The target is an RNA methyltransferase of the TrmH family, from a bacterium of the Terrabacteria group. Its binding site consists of exposed β-strand surface, flanking helices and the loops between them. The binder is a 75-residue miniprotein.

Target sequence: MDVVTPNIEKVKKLAGELAPDVIDGLEDRLTEVSESVFEELAPVAPVTGVIAIAQRPSHSLNDILNDPTSAPLIYLEEPSNLGNVGAVIRVAAAAGAEGVLTSGVHDPWHAAAVRGAAGLHFAVPVLRVGTLPSCDRPLVALDPDGEPLQQSQIPERAILAFGTERGGLTPELLSKADARVSLPMRKGVSSLNLATAVAAVLYVWRLAD

Starting binder sequence: NDDDDDVVVLDADIYNDDDGSLRTHLIVRDADGDEYLVVLIFSADAGIDADDLTDDDKDRLYDEALNLFKEIMNR

All structures and binding outcomes here are computed predictions, not measurements.

At the start, binder strand 3 pairs backbone to backbone with target residues V50 to R56. Strands 1 and 2 face target A111 to R115, and helix 2 lies against the helix carrying target V37 to L41. Each variant makes two substitutions in the parent sequence, meaning the best binder so far, and replaces it only if predicted to bind better.

Y15A with E64K renders the binder about as sticky toward the target as before, by prediction. In strand 1, alanine still touches target R115, as tyrosine does. In helix 2, lysine gives up the glutamate's contact with target V37, suggesting that this charged-to-nonpolar contact contributes little.

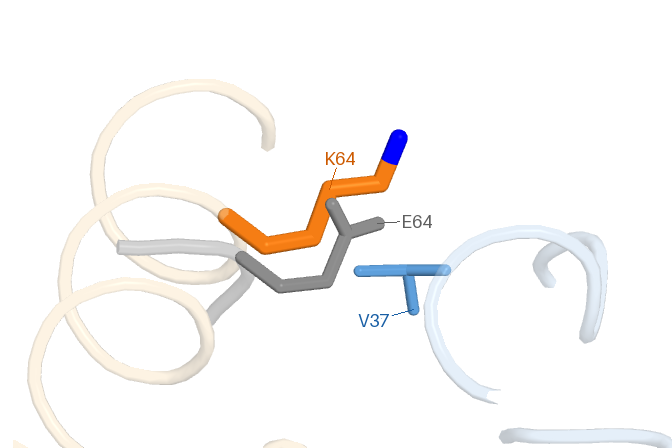
E64K beside target V37, with the old side chain gray, the new one orange and target residues blue, as in all close-ups. These views use one predicted model apiece and draw its polar contacts as dashes; the text counts only contacts that most of the models share.

For the I41M, I48V variant, the interface is predicted to bind much the same. Methionine in strand 3 trades target L14 for V50 and keeps the backbone hydrogen bond, which needs no particular side chain. The shorter valine in the following loop loses the packing against target L41 and only grazes A42.

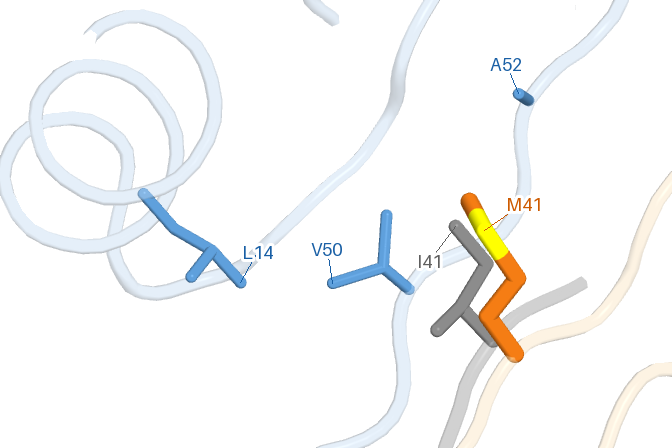
I41M with target L14, V50 and A52.

D17N and L68Y give a binder predicted to be on par with the parent sequence. Asparagine removes a negative charge near target E17, while tyrosine in helix 2 keeps target I51 and reaches V33. Binder I72 loses target V4, however, so gains and losses may cancel.

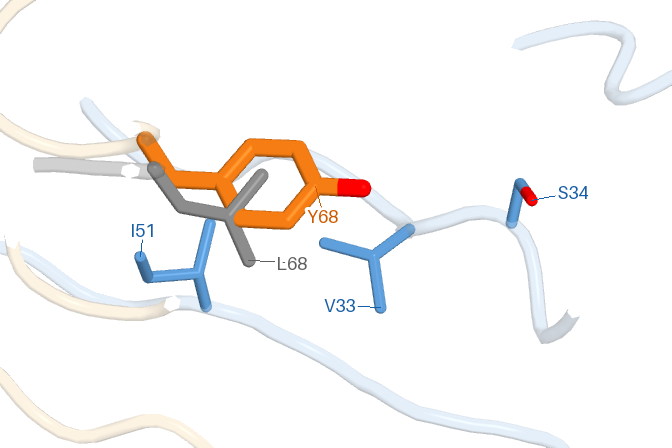
L68Y with target V33, S34 and I51.

Combining I48M with R60F leaves predicted affinity about as it is. Methionine finds no lasting contact, and phenylalanine in helix 2 exchanges a salt bridge to target E40 for packing on L41. Neither the old loop contact nor that salt bridge appears essential.

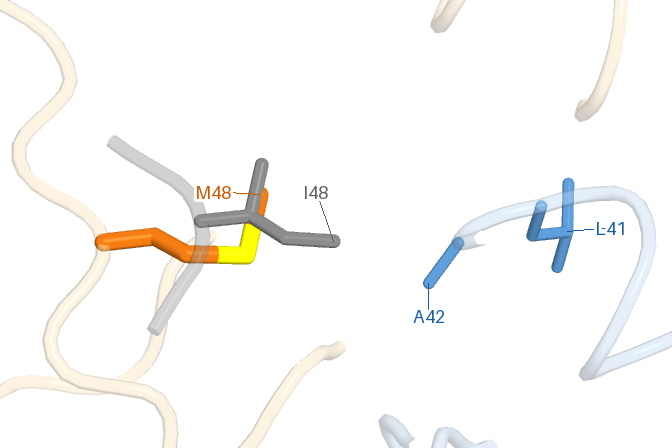
I48M with target L41 and A42.

The H25L, E64Y variant, set against the parent sequence, is a stronger binder in the prediction. Leucine in strand 2 covers target A111 and V114 as histidine does, but is wholly nonpolar. Tyrosine keeps target V37 and adds F38. Binder I27 also gains target A111, and binder L37 gains W109. Both substitutions plausibly suit these hydrophobic patches, though their shares cannot be separated. This variant becomes the parent sequence.

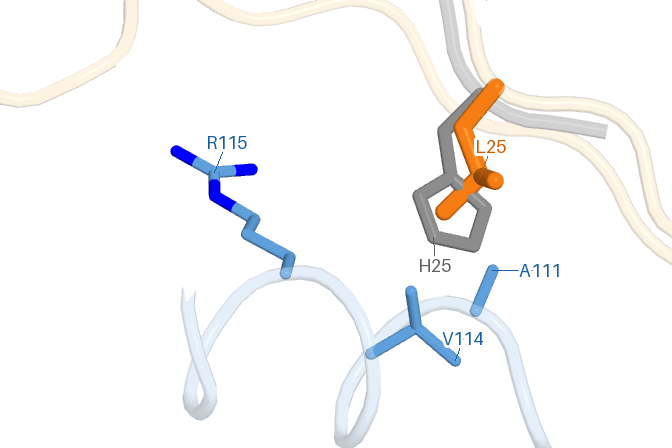
H25L with target A111, V114 and R115.

E35K with L61F makes the binder less sticky in the prediction. In strand 3, lysine keeps the backbone bond to target R56 but turns a salt bridge into a meeting of like charges. In helix 2, phenylalanine loses the leucine's hold on target F38. Either loss could be responsible.

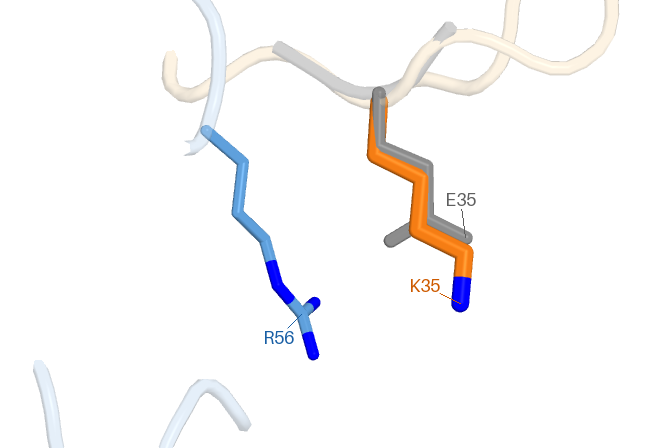
E35K with target R56.

For the D13N, L37M variant, the interface is predicted to bind far worse. Neutral asparagine cannot keep the strand 1 salt bridge to target R115. Methionine in strand 3 retains target F122 but loses W109 and V114, so an ionic contact and hydrophobic packing disappear together.

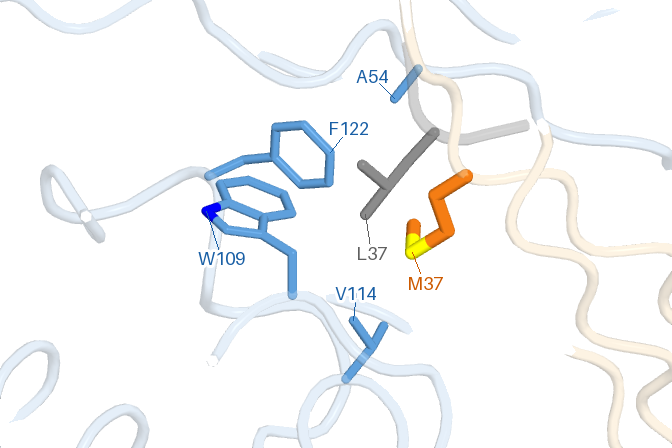
L37M with target A54, W109, V114 and F122.

D11M and D18W yield what is likely a far poorer binder than the parent sequence. Methionine in strand 1 packs on target H110 and A111 but cannot make the aspartate's hydrogen bond to the A111 backbone. Tryptophan, in a loop, forfeits a salt bridge to target R90, and binder L37 loses target W109. Hydrophobic bulk seems a poor substitute for paired polar groups.

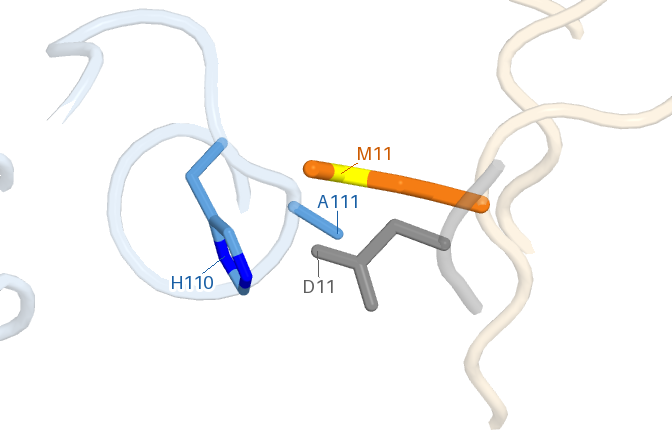
D11M with target H110 and A111.

Pairing E35D with L40N weakens predicted affinity. The shorter aspartate preserves the salt bridge to target R56. Asparagine in strand 3 hydrogen-bonds to the backbone of target V50 but abandons F38, and binder F42 and A46 both lose target V47. Lost packing is the likelier explanation, although neither substitution is tested alone.

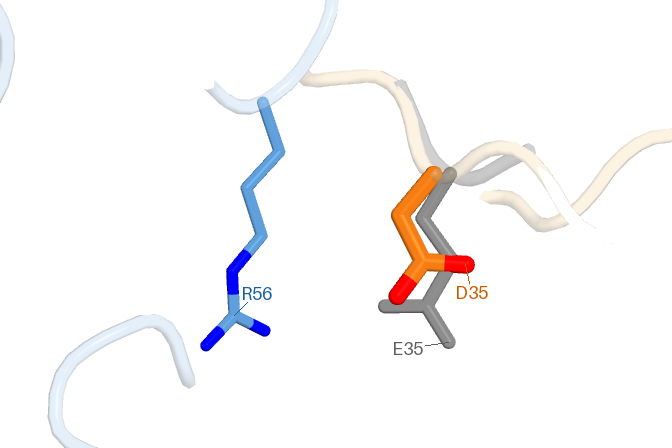
E35D with target R56.

The Y15A, V39E variant is computed to be a weaker binder than the parent sequence. Alanine again touches target R115, and glutamate keeps the strand 3 backbone bond to target A52, but the binder shifts and loses side-chain contacts with target W109 and T48. Since Y15A is tolerated in an earlier pairing, suspicion falls on the new charge within the paired strand.

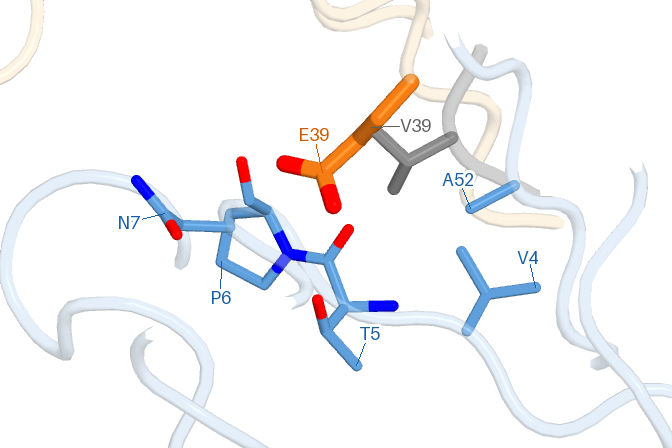
V39E with target V4, T5, P6, N7 and A52.

D13V with G47A lowers the binder's predicted stickiness. Valine loses the salt bridge to target R115, while loop position 47 only brushes target P43 either way. Both variants that remove the charge at position 13 fare worse, which suggests that it matters.

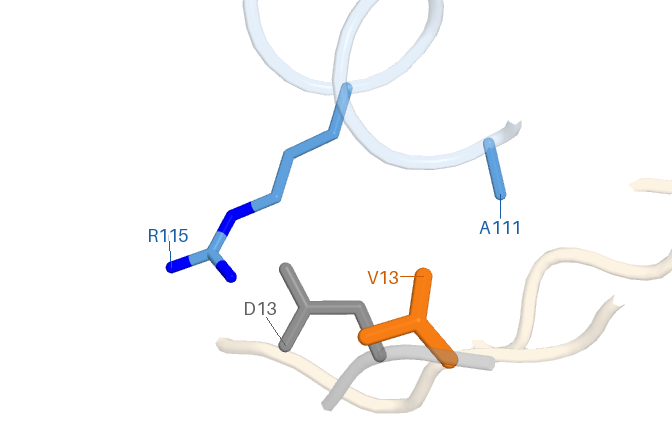
D13V with target A111 and R115.

For the A46E, L61I variant, the modelled interface binds worse. Glutamate in the loop still rests on target V47, and isoleucine still rests on target F38. The contacts do not explain the decline.

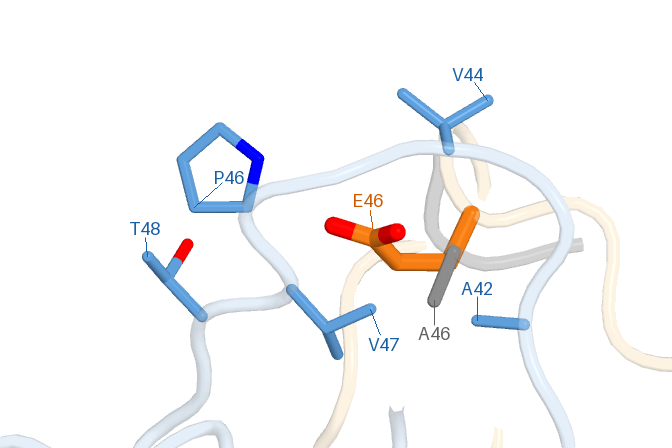
A46E with target A42, V44, P46, V47 and T48.

A12L and I27F produce what is likely a much poorer binder, with no reliable bound arrangement. In the parent sequence, A12 in strand 1 skims target A111 and I27 in strand 2 packs on it. Enlarging both may crowd this spot, but the new contacts cannot be read.

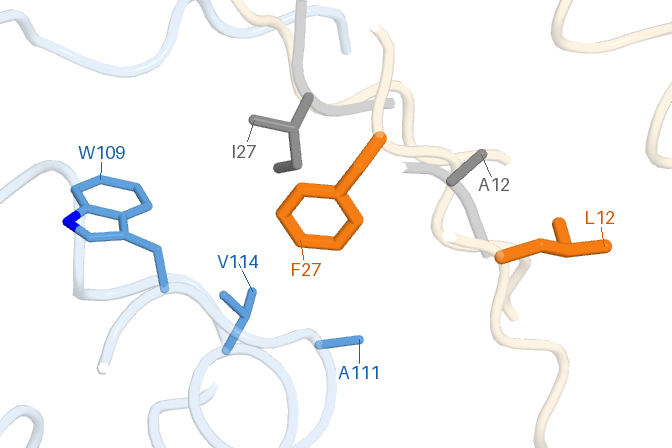
I27F and A12L with target W109, A111 and V114.

Combining A12L with E35F sharply weakens predicted affinity. Leucine makes no stable target contact, and phenylalanine lies against target R56 without the salt bridge. Binder L37 also loses target W109. A12L is common to both large setbacks involving position 12, so it is suspect, though never isolated.

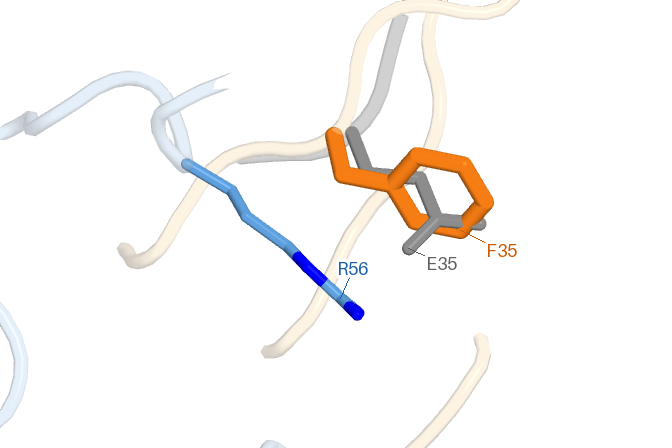
E35F with target R56.

The L25R, R60K variant is predicted to be far weaker than the parent sequence. Arginine hydrogen-bonds to the backbone of target A111, while binder D11 loses its own bond there. It also brings positive charge to target V114 and R115, and binder L37 loses target W109. Lysine drops the salt bridge to target E40, but that loss is tolerated with R60F, making position 25 the likelier cause.

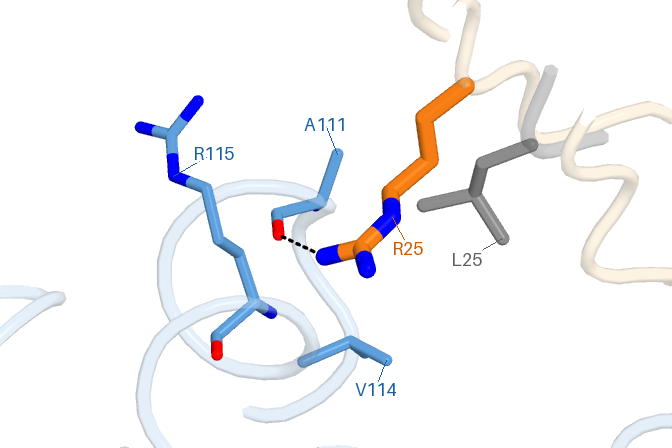
L25R with target A111, V114 and R115.

D57N with L68F leaves the binder about equally sticky in the prediction. Both lie in helix 2. Asparagine keeps the contact with target L41, and phenylalanine keeps target I51 while exchanging V33 for T31 and I53. As with tyrosine, a ring seems to fit here without clear benefit.

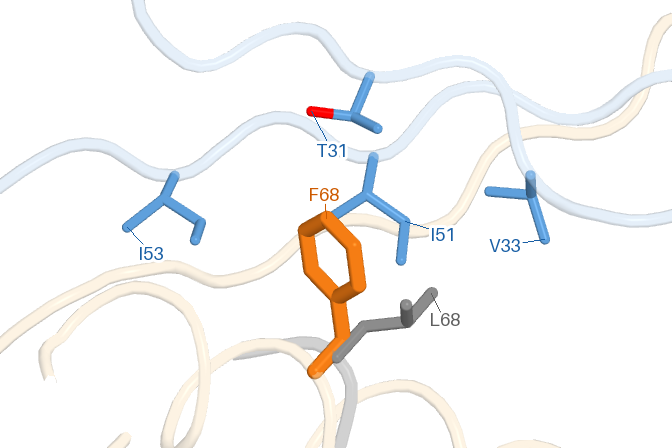
L68F with target T31, V33, I51 and I53.

For the R23L, L61M variant, the interface is expected to bind worse. Leucine in strand 2 loses the arginine's hydrogen bond to the backbone of target L18. Methionine keeps target F38 and adds L41, but binder L37 loses target W109. New salt bridges from binder D17 and D19 to target K10 apparently do not compensate.

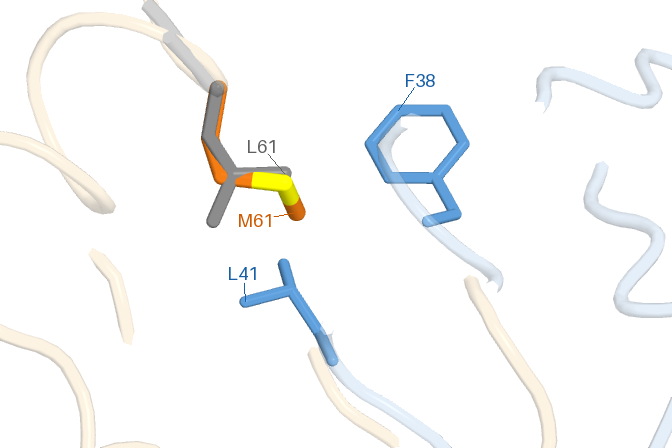
L61M with target F38 and L41.

L37V and S43P give a binder likely to be better than the parent sequence. Valine gives up target V114 but retains W109, F122 and the backbone bond to A54. Proline in the loop leaves target L18 and just reaches T48. Binder L25 gains target R115, and binder V38 gains I53. Valine favors β-strands and proline stiffens loops, so either may steady the paired strand. This variant is carried forward.

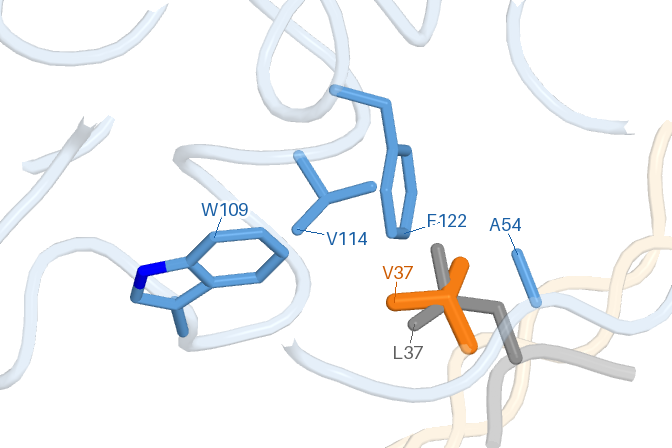
L37V with target A54, W109, V114 and F122.

The best design overall thus carries H25L, L37V, S43P and E64Y. It is predicted to bind far better than the starting design, with a confidently modelled interface.

Final binder sequence: NDDDDDVVVLDADIYNDDDGSLRTLLIVRDADGDEYVVVLIFPADAGIDADDLTDDDKDRLYDYALNLFKEIMNR

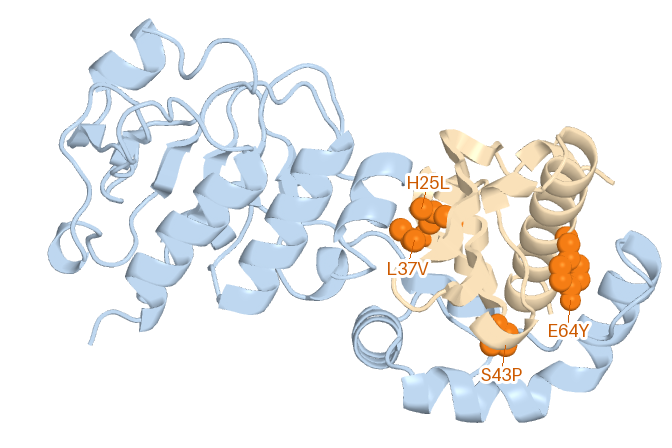
The final complex, with the target pale blue, the binder pale orange and side chains that differ from the start as orange spheres.

For this target, the predictions favor a binder strand whose positions 35, 37, 39 and 41 pair with the backbone of target R56, A54, A52 and V50. Position 37 suits a branched nonpolar side chain against target W109 and F122; every variant that loses the W109 contact is predicted to bind worse. Nonpolar packing is also favored from leucine 25 onto target A111 and V114, tyrosine 64 onto V37, and leucine 40 and phenylalanine 42 around F38. Around this core, acidic side chains at binder positions 13, 18 and 35 meet target R115, R90 and R56, and aspartate 11 hydrogen-bonds to the backbone of target A111.

Binder positions 41, 48 and 68 appear tolerant of the hydrophobic replacements tried. With the caution that substitutions always come in pairs, the predictions argue against removing those acidic groups, placing charge at 25 or 39, making 40 polar, enlarging 12 or 27, or replacing the leucine at 61.